The site on the mRNA interferase HigB posed a mixed chemical problem. Its strands and loops displayed aromatic and aliphatic side chains among charges of both signs, so a binder had to cover nonpolar surface while giving partners to the polar groups it buried. The binder was a nanobody (VHH) of 123 residues.

Target sequence: MHLISNKALLDFSARQPAARIPLQTWRKAIETRSFVNYADIKNVFNATDRVGDYYIFGIGGNKYRVITWINFIQQKVYVRHVFTHQEYNKWKP

Starting nanobody: QLQLQESGPGLVKPSETLSLTCTVSGGSVSNRLAAWGWIRQPPGKGLEWIGHIFVGESPDYNPSLENRVTISVDTSKNQFSLKLSSVTAADTAVYYCARFRSGTPEDIGFSVRGQGTLVTVSS

This is the structural model for those sequences.
């Protein structure tokens, strides 16, 4: 799928350096695959939740959350937020 | 509560442009996290996704319509719009504006939808 955008991951990694490698690993995994639905995502990323309008990926064990909006027809993944676990617990979708 | 209301002409002549506006109330169209867009249902058929847009980003369109469709946002009026050019009788449908959930519009695809407006293409 096409990730929109890696800039959001790099900006977060600038303030959270330990996130860089797991986020870039996740980006490469997204960009080398096609997914057709939520079940297909969960087969590869089993720590993915569906909450409100979003798919939420757990990254680095439970340390980071990537809030995404996904168009399966266009094969696009939009990064809406990148959070630490603590930031995510305060977020209201 | 967030509410969406379609407005525009119910009758459009063939070869002309179908133009609809969606007015957002109880929330802001300027929410950059929201995907705003359009679906339609031709008589006796299923829902068809037309396209969506995030504010400040390029829109995504259904490949079957992309050469005839424009979706835009007017943040000053809290509205977004649909233009579909060069219409034929095949474009007769009930048109809905929506805020889309992640996924495909045909499955579970919207969190809020308007009541719909019938647009008939006829000479």
């Amino acid at each position: 799928m096409h990730l929109i955008s890696n800039k959001a991951l790099l900006d977060f990694s600038a303030r959270q350096p330990a996130a860089r490698i797991p986020l870039q690993t996740w980006r490469k995994a997204i960009e080398t695959r096609s997914f057709v639905n939520y079940a297909d995502i969960k087969n590869v990323f089993n720590a993915t939740d569906r909450v409100g309008d979003y798919y939420i990926f757990g990254i680095g064990g439970n340390k980071y959350r990537v809030i995404t909006w996904i168009n399966f027809i266009q094969q696009k993944v939009y990064v809406r937020h990148v959070f630490t676990h603590q930031e995510y617990n305060k977020w209201k979708p | 509560q967030l509410q969406l209301q379609e407005s525009g002409p119910g009758l459009v002549k063939p070869s002309e442009t179908l133009s609809l506006t969606c007015t957002v109330s109880g929330g802001s169209v300027s929410n950059r996290l929201a995907a705003w867009g359009w679906i339609r249902q031709p008589p006796g058929k299923g829902l068809e996704w037309i396209g969506h847009i995030f504010v400040g980003e390029s829109p995504d369109y259904n490949p079957s319509l992309e050469n005839r469709v424009t979706i835009s946002v007017d943040t000053s009026k809290n509205q977004f719009s649909l233009k579909l050019s060069s219409v034929t009788a095949a474009d007769t449908a009930v048109y809905y504006c929506a805020r889309f959930r992640s996924g495909t519009p045909e499955d579970i695809g919207f969190s809020v939808r308007g009541q719909g407006t019938l647009v008939t293409v006829s000479s």

All structures and effects on binding described here were computed, not measured. Numbering runs sequentially along each chain and follows no antibody scheme. Each mutant was made from the working design, the best one so far, and compared with it.

The first mutant was G103H in CDR3, where the binder's Gly103 shared a backbone hydrogen bond with target Ile70. With this change, predicted affinity stayed about where it was, and the starting design was retained. Histidine kept that bond, added another to the backbone of target Phe72 and lay against target Trp69 and Ile73. The cost of partly burying a polar ring may have offset the new contacts.

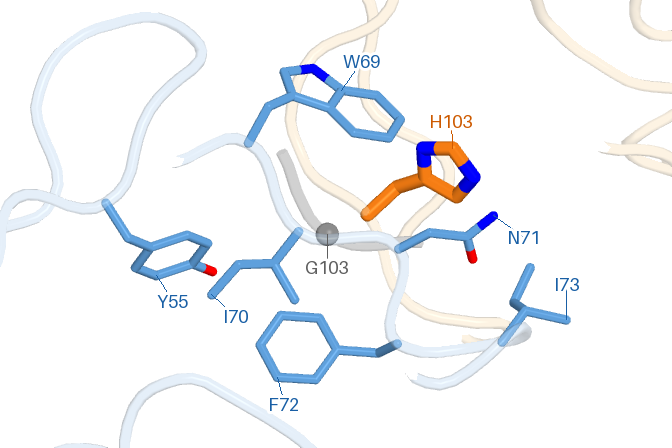
G103H near target Trp69, Ile70, Phe72 and Ile73, with the old side chain in gray, the new one in orange and target residues in blue. Here and below, any dashes link polar atoms that lie close in one sampled model; the description keeps to bonds found in a majority of the models.

F100L changed a CDR3 residue whose contact was a hydrogen bond from its backbone to target Trp69. The mutant was predicted to associate more readily and became the working design. Leucine made the same bond, and the binder's neighbouring Arg99 gained a hydrogen bond to target Tyr54. The benefit was probably indirect, perhaps through the way the loop settled around a smaller side chain.

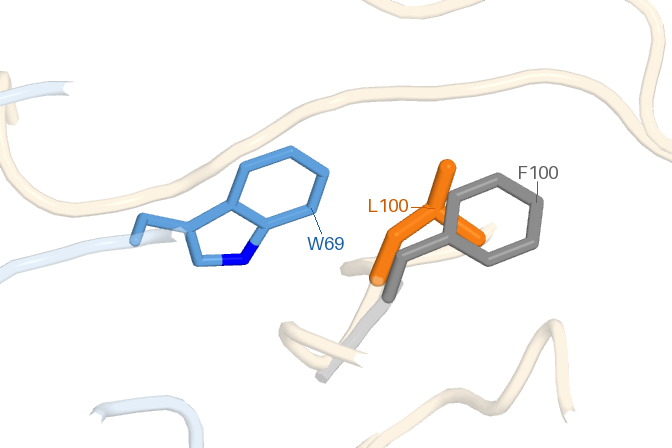
F100L beside target Trp69.

S102R replaced a CDR3 serine that rested against target Tyr55 and made hydrogen bonds, all involving backbone atoms, with target Arg50, Asp53 and Ile70. In the model, this mutant bound less tightly than the working design. The serine's contacts were gone, and the new arginine lay near target Arg50. Both its bulk and repulsion between the positive charges probably counted against it.

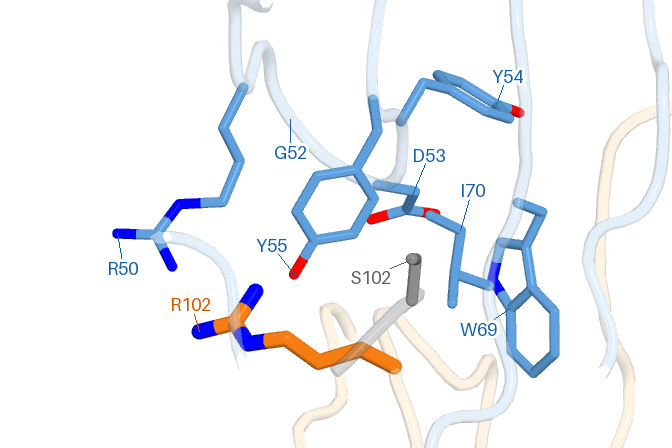
S102R with target Arg50, Asp53, Tyr55 and Ile70.

In CDR2, D60I replaced an aspartate that formed a salt bridge with target Lys76 and a hydrogen bond with target Tyr78. The isoleucine form was predicted to perform worse than the working design. It still touched that tyrosine but could make neither polar interaction, which suggested that nonpolar contact was a poor substitute for the carboxylate here.

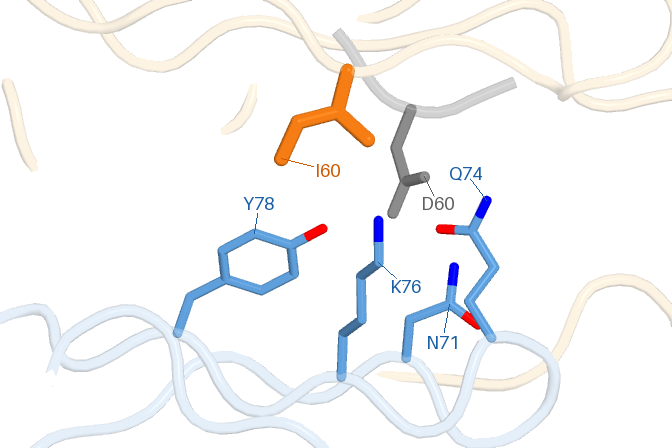
D60I near target Lys76 and Tyr78.

F54D changed the CDR2 phenylalanine that lay against target Trp69, Tyr78 and Arg80. It amounted to a large downgrade in predicted binding. No reliable bound arrangement emerged, so there were no new contacts to read. Aspartate might in principle have paired with the arginine, but losing a broad ring and placing a charge beside two aromatics probably cost much more.

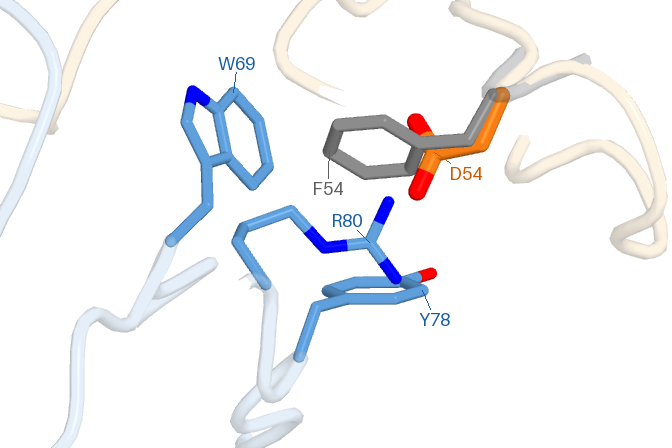
The F54D mutant laid onto the earlier design's pose, with target Trp69, Tyr78 and Arg80.

A35I+S102M altered two binder loops at once. Ala35 in CDR1 touched target Trp69, while the binder's Ser102 held its hydrogen bonds to target Arg50, Asp53 and Ile70. The computed result for binding was a large loss, and the nanobody could not be placed with confidence. Either larger side chain might have crowded the interface, and their effects could not be separated.

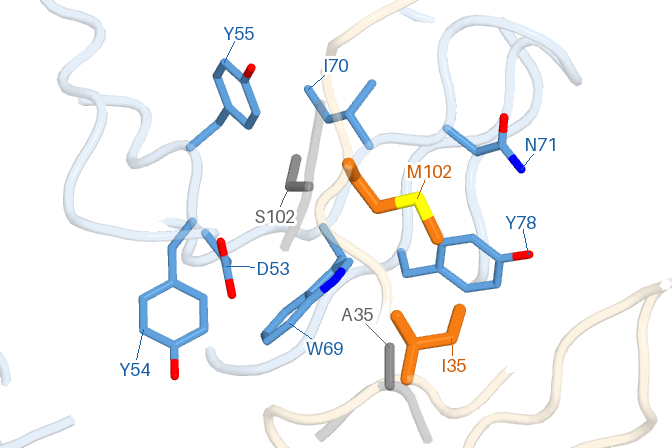
A35I+S102M with target Asp53, Tyr55, Trp69 and Ile70.

D60Y+R101L replaced the aspartate paired with target Lys76 and Tyr78, along with a CDR3 arginine that leaned on target Asp53. With these changes, predicted affinity fell sharply, and the model offered no dependable complex. Each change removed a charge from beside an opposite one on the target, a plausible cause, although neither could be blamed alone.

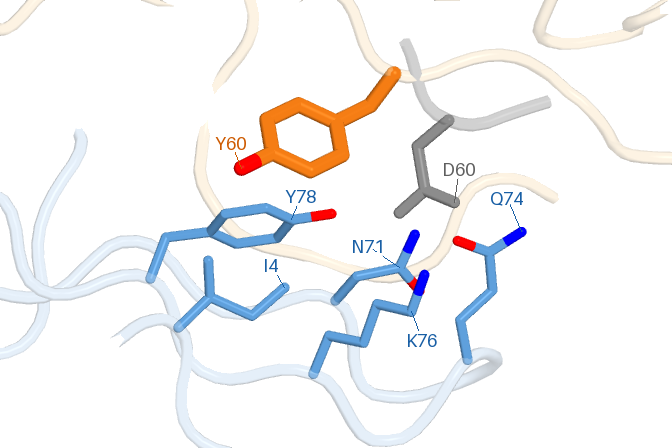
The D60Y change near target Gln74, Lys76 and Tyr78.

In A34S+E106A, the CDR1 alanine had only grazed target Tyr54, and the CDR3 glutamate had made no lasting contact with the target. The mutant was predicted to associate far more readily and became the working design, with F100L still in place. The binder's Ser34 remained marginal, but its Ala106 now sat against target Phe72 and Ile73. Its Ser102 also gained a backbone hydrogen bond to target Tyr55 while losing the one to target Arg50. Trading a charge for a methyl group may have let the loop approach a nonpolar patch, though neither change was tested alone.

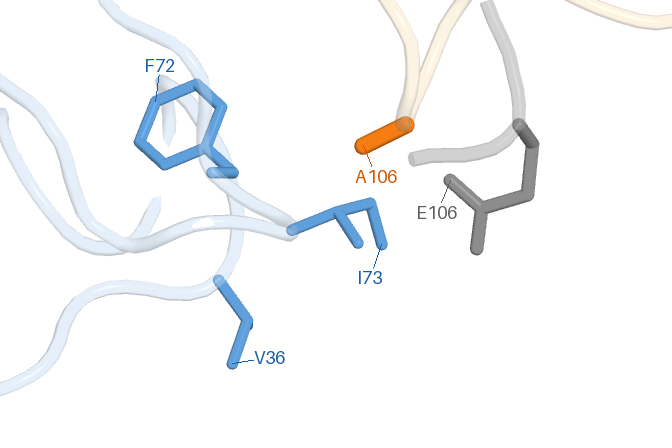
The E106A change with target Val36, Phe72 and Ile73.

A35L changed only the CDR1 alanine that touched target Trp69. The mutant was predicted to bind far less tightly than the working design, and no trustworthy pose was found. Together with the earlier isoleucine mutant, this suggested that the space beside the tryptophan held a methyl group but not a large branched side chain.

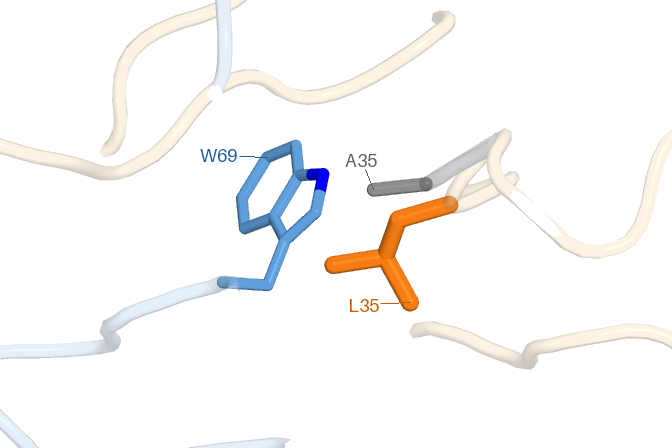
A35L beside target Trp69.

T104Y replaced a CDR3 threonine that also rested on target Trp69. Against the target, the tyrosine form performed worse than the working design in the calculation. The ring only brushed target Trp69, Ile70 and Asn71, and the binder's Ala106 lost contact with target Ile73. The loop appeared to have shifted around the larger residue, and a new hydrogen bond from binder Asp107 to target Tyr55 did not compensate.

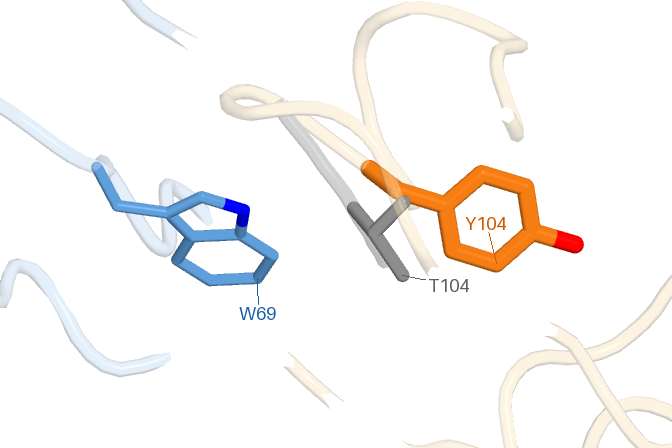
T104Y beside target Trp69.

S102N changed the serine that by now formed hydrogen bonds with target Asp53, Tyr55 and Ile70 and nestled among target Tyr54, Tyr55 and Trp69. It was a severe downgrade to modelled binding, with no convincing placement of the nanobody. Asparagine is also polar and only modestly larger, so the position seemed to depend on serine's size and geometry as well as its polarity.

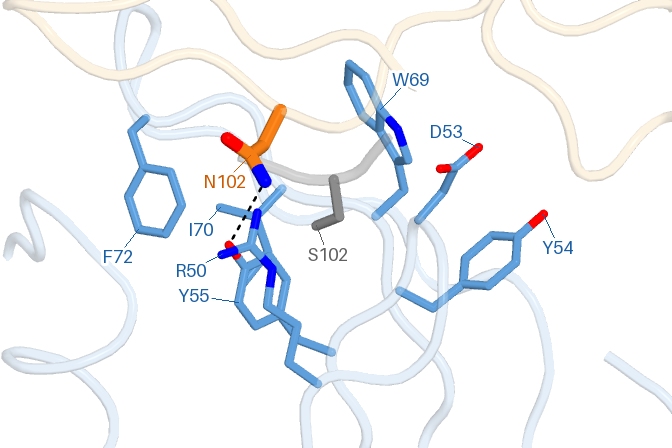
S102N among target Asp53, Tyr54, Tyr55, Trp69 and Ile70.

T104D put a carboxylate in place of the threonine lying on target Trp69. The predicted result for binding was a loss relative to the working design. Aspartate left the tryptophan and made only glancing contact with target Phe72 and Ile73, while the binder's Ala106 came away from that phenylalanine. As with tyrosine, the threonine's packing was not replaced, and a charge probably suited these nonpolar neighbours poorly.

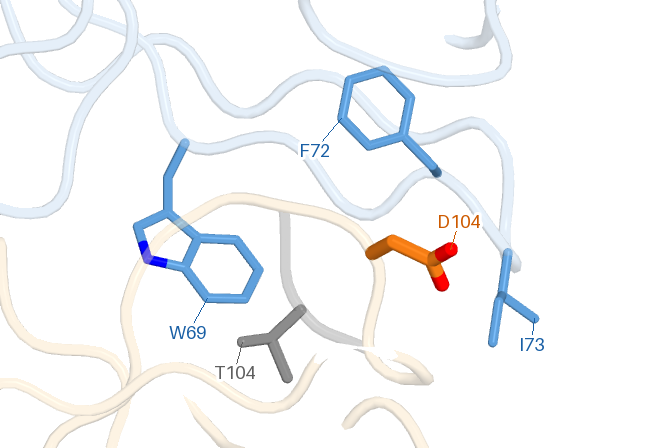
T104D with target Trp69, Phe72 and Ile73.

E57M+S102V replaced a CDR2 glutamate that touched target Tyr78 and formed a salt bridge with target Arg80, together with the serine bonded to target Asp53, Tyr55 and Ile70. Computed affinity dropped steeply, and the bound geometry was too uncertain to interpret. The missing hydroxyl and added bulk of valine fitted the other results at that position, but loss of the salt bridge could also have contributed.

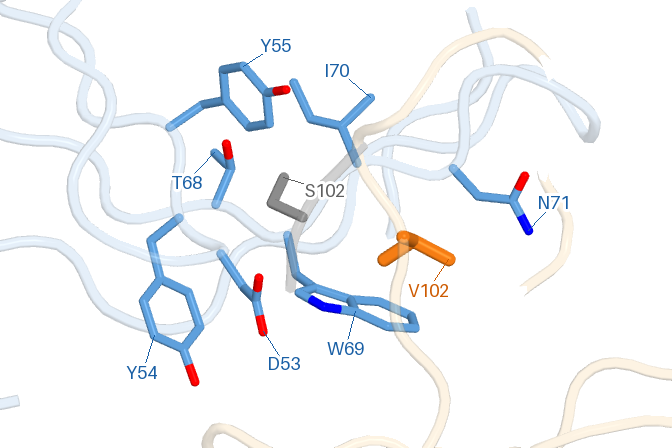
The S102V change among target Asp53, Tyr55, Trp69 and Ile70.

R99D reversed the charge of a CDR3 arginine that formed a salt bridge with target Asp53. The mutant was expected to associate far less readily than the working design. Aspartate found no stable partner, and the binder's Leu33 lost its backbone hydrogen bond to target Tyr54 and its contact with target Arg80. Removing the ion pair, with possible repulsion in its place, seemed to have disturbed CDR1 as well.

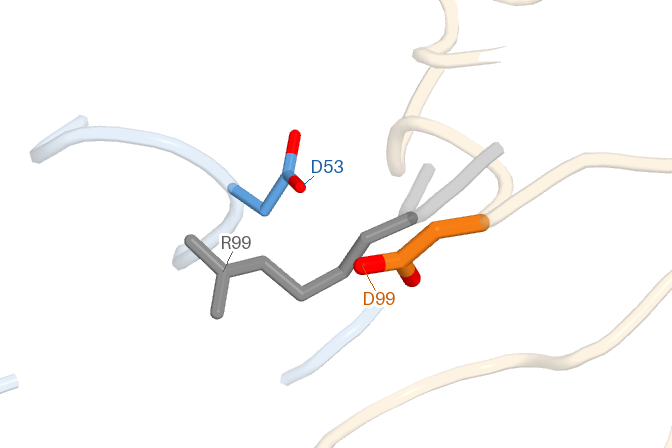
R99D beside target Asp53.

S102D placed an acid at the serine that linked CDR3 to the backbone of target Asp53 and Ile70. In the model, it bound far less tightly than the working design. Aspartate did form a salt bridge with target Arg50, a hydrogen bond with target Tyr55 and a contact with target Phe72. However, the serine's backbone links disappeared, as did the bond between binder Gly103 and target Ile70. The new ion pair apparently came at the price of the loop's alignment with the target backbone.

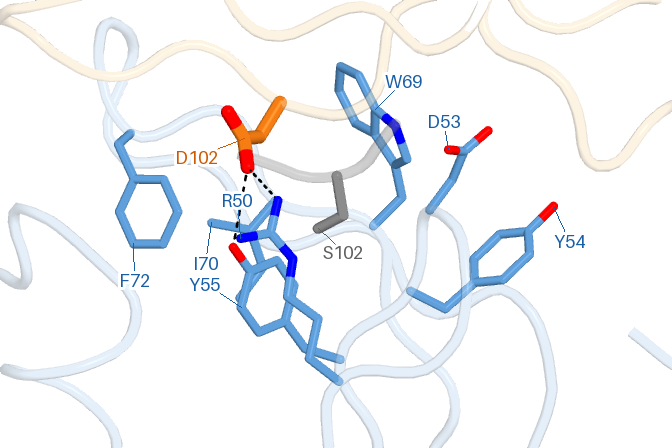
S102D with target Arg50, Asp53, Tyr55, Ile70 and Phe72.

G103P replaced the glycine whose backbone bonded to target Ile70. The proline form was predicted to perform worse than the working design. It lay against target Trp69, Asn71 and Ile73 and bonded to the backbone of target Phe72, but the glycine's bond was lost, along with that between binder Ser102 and target Asp53. Proline has no backbone NH to donate, which likely explained why the extra packing was not enough.

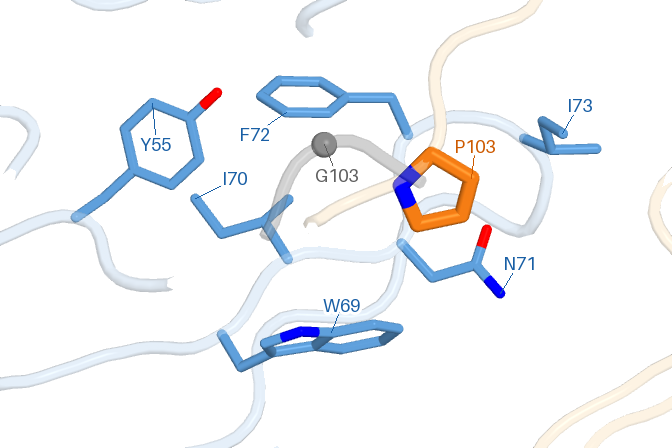
G103P with target Trp69, Ile70, Asn71, Phe72 and Ile73.

G103F exchanged the same glycine, still bonded to target Ile70, for phenylalanine. It was a large upgrade to predicted binding and was carried into the working design. The ring lay against target Trp69, Asn71 and Ile73, while the backbone bonded to both Ile70 and Phe72 of the target. The binder's framework Trp49 also gained contact with target Ile73 and Gln74. Phenylalanine kept the NH that proline lacked and was probably easier to bury than histidine, although histidine had been tested in an earlier design.

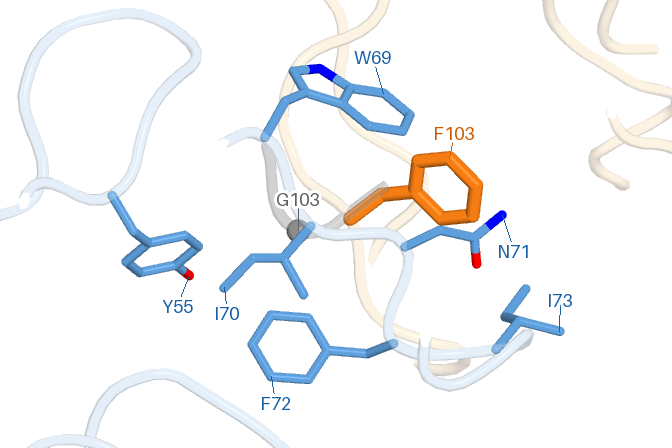
G103F with target Trp69, Ile70, Asn71, Phe72 and Ile73.

P105E changed a CDR3 proline that touched target Phe72 and Ile73. The computed result for binding was rough parity with the working design, which was left unchanged. Glutamate kept contact with the isoleucine and lost the phenylalanine. Its methylene groups may have supplied enough packing while the charge stayed in solvent.

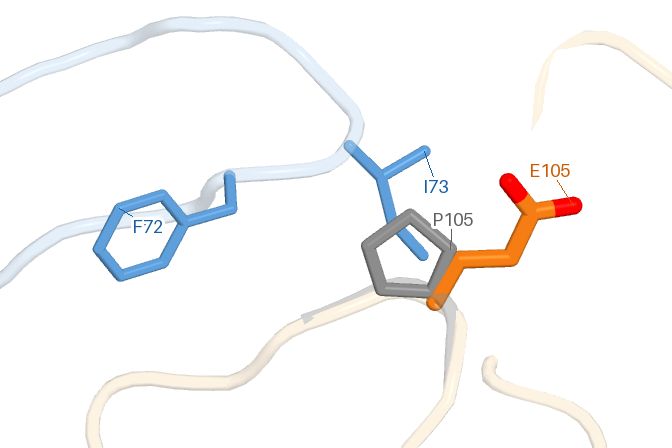
P105E beside target Phe72 and Ile73.

The best design overall carried A34S+F100L+G103F+E106A. It was predicted to bind far better than the starting nanobody, and its interface was modelled with confidence.

Final nanobody: QLQLQESGPGLVKPSETLSLTCTVSGGSVSNRLSAWGWIRQPPGKGLEWIGHIFVGESPDYNPSLENRVTISVDTSKNQFSLKLSSVTAADTAVYYCARLRSFTPADIGFSVRGQGTLVTVSS

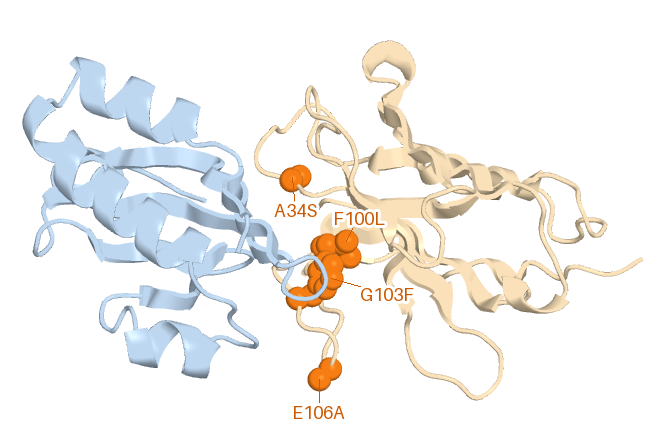
The final complex, with the target in pale blue, the binder in pale orange and the side chains that differ from the start as orange spheres.

Taken together, the predictions favored a CDR3 that bonded to the target's backbone at Asp53, Ile70 and Phe72 while covering the nonpolar surface of target Trp69, Phe72 and Ile73. On the binder, this called for a small serine at 102, a nonpolar aromatic residue with a free backbone NH at 103, and threonine rather than tyrosine or aspartate at 104. Leucine was preferred to phenylalanine at 100, Ser34 and Ala106 were favored as a pair, and position 105 tolerated glutamate.

Around that loop, the predictions favored a small binder residue at 35 against target Trp69 and an aromatic one at 54 among target Trp69, Tyr78 and Arg80. They also favored matched charges, with binder Arg99 facing target Asp53 and binder Asp60 facing target Lys76. The changes to avoid were enlarging binder positions 35 or 102, replacing the ring at 54 with a charge, breaking those salt bridges, and giving up backbone hydrogen bonds to target Asp53 and Ile70 in exchange for new side-chain contacts.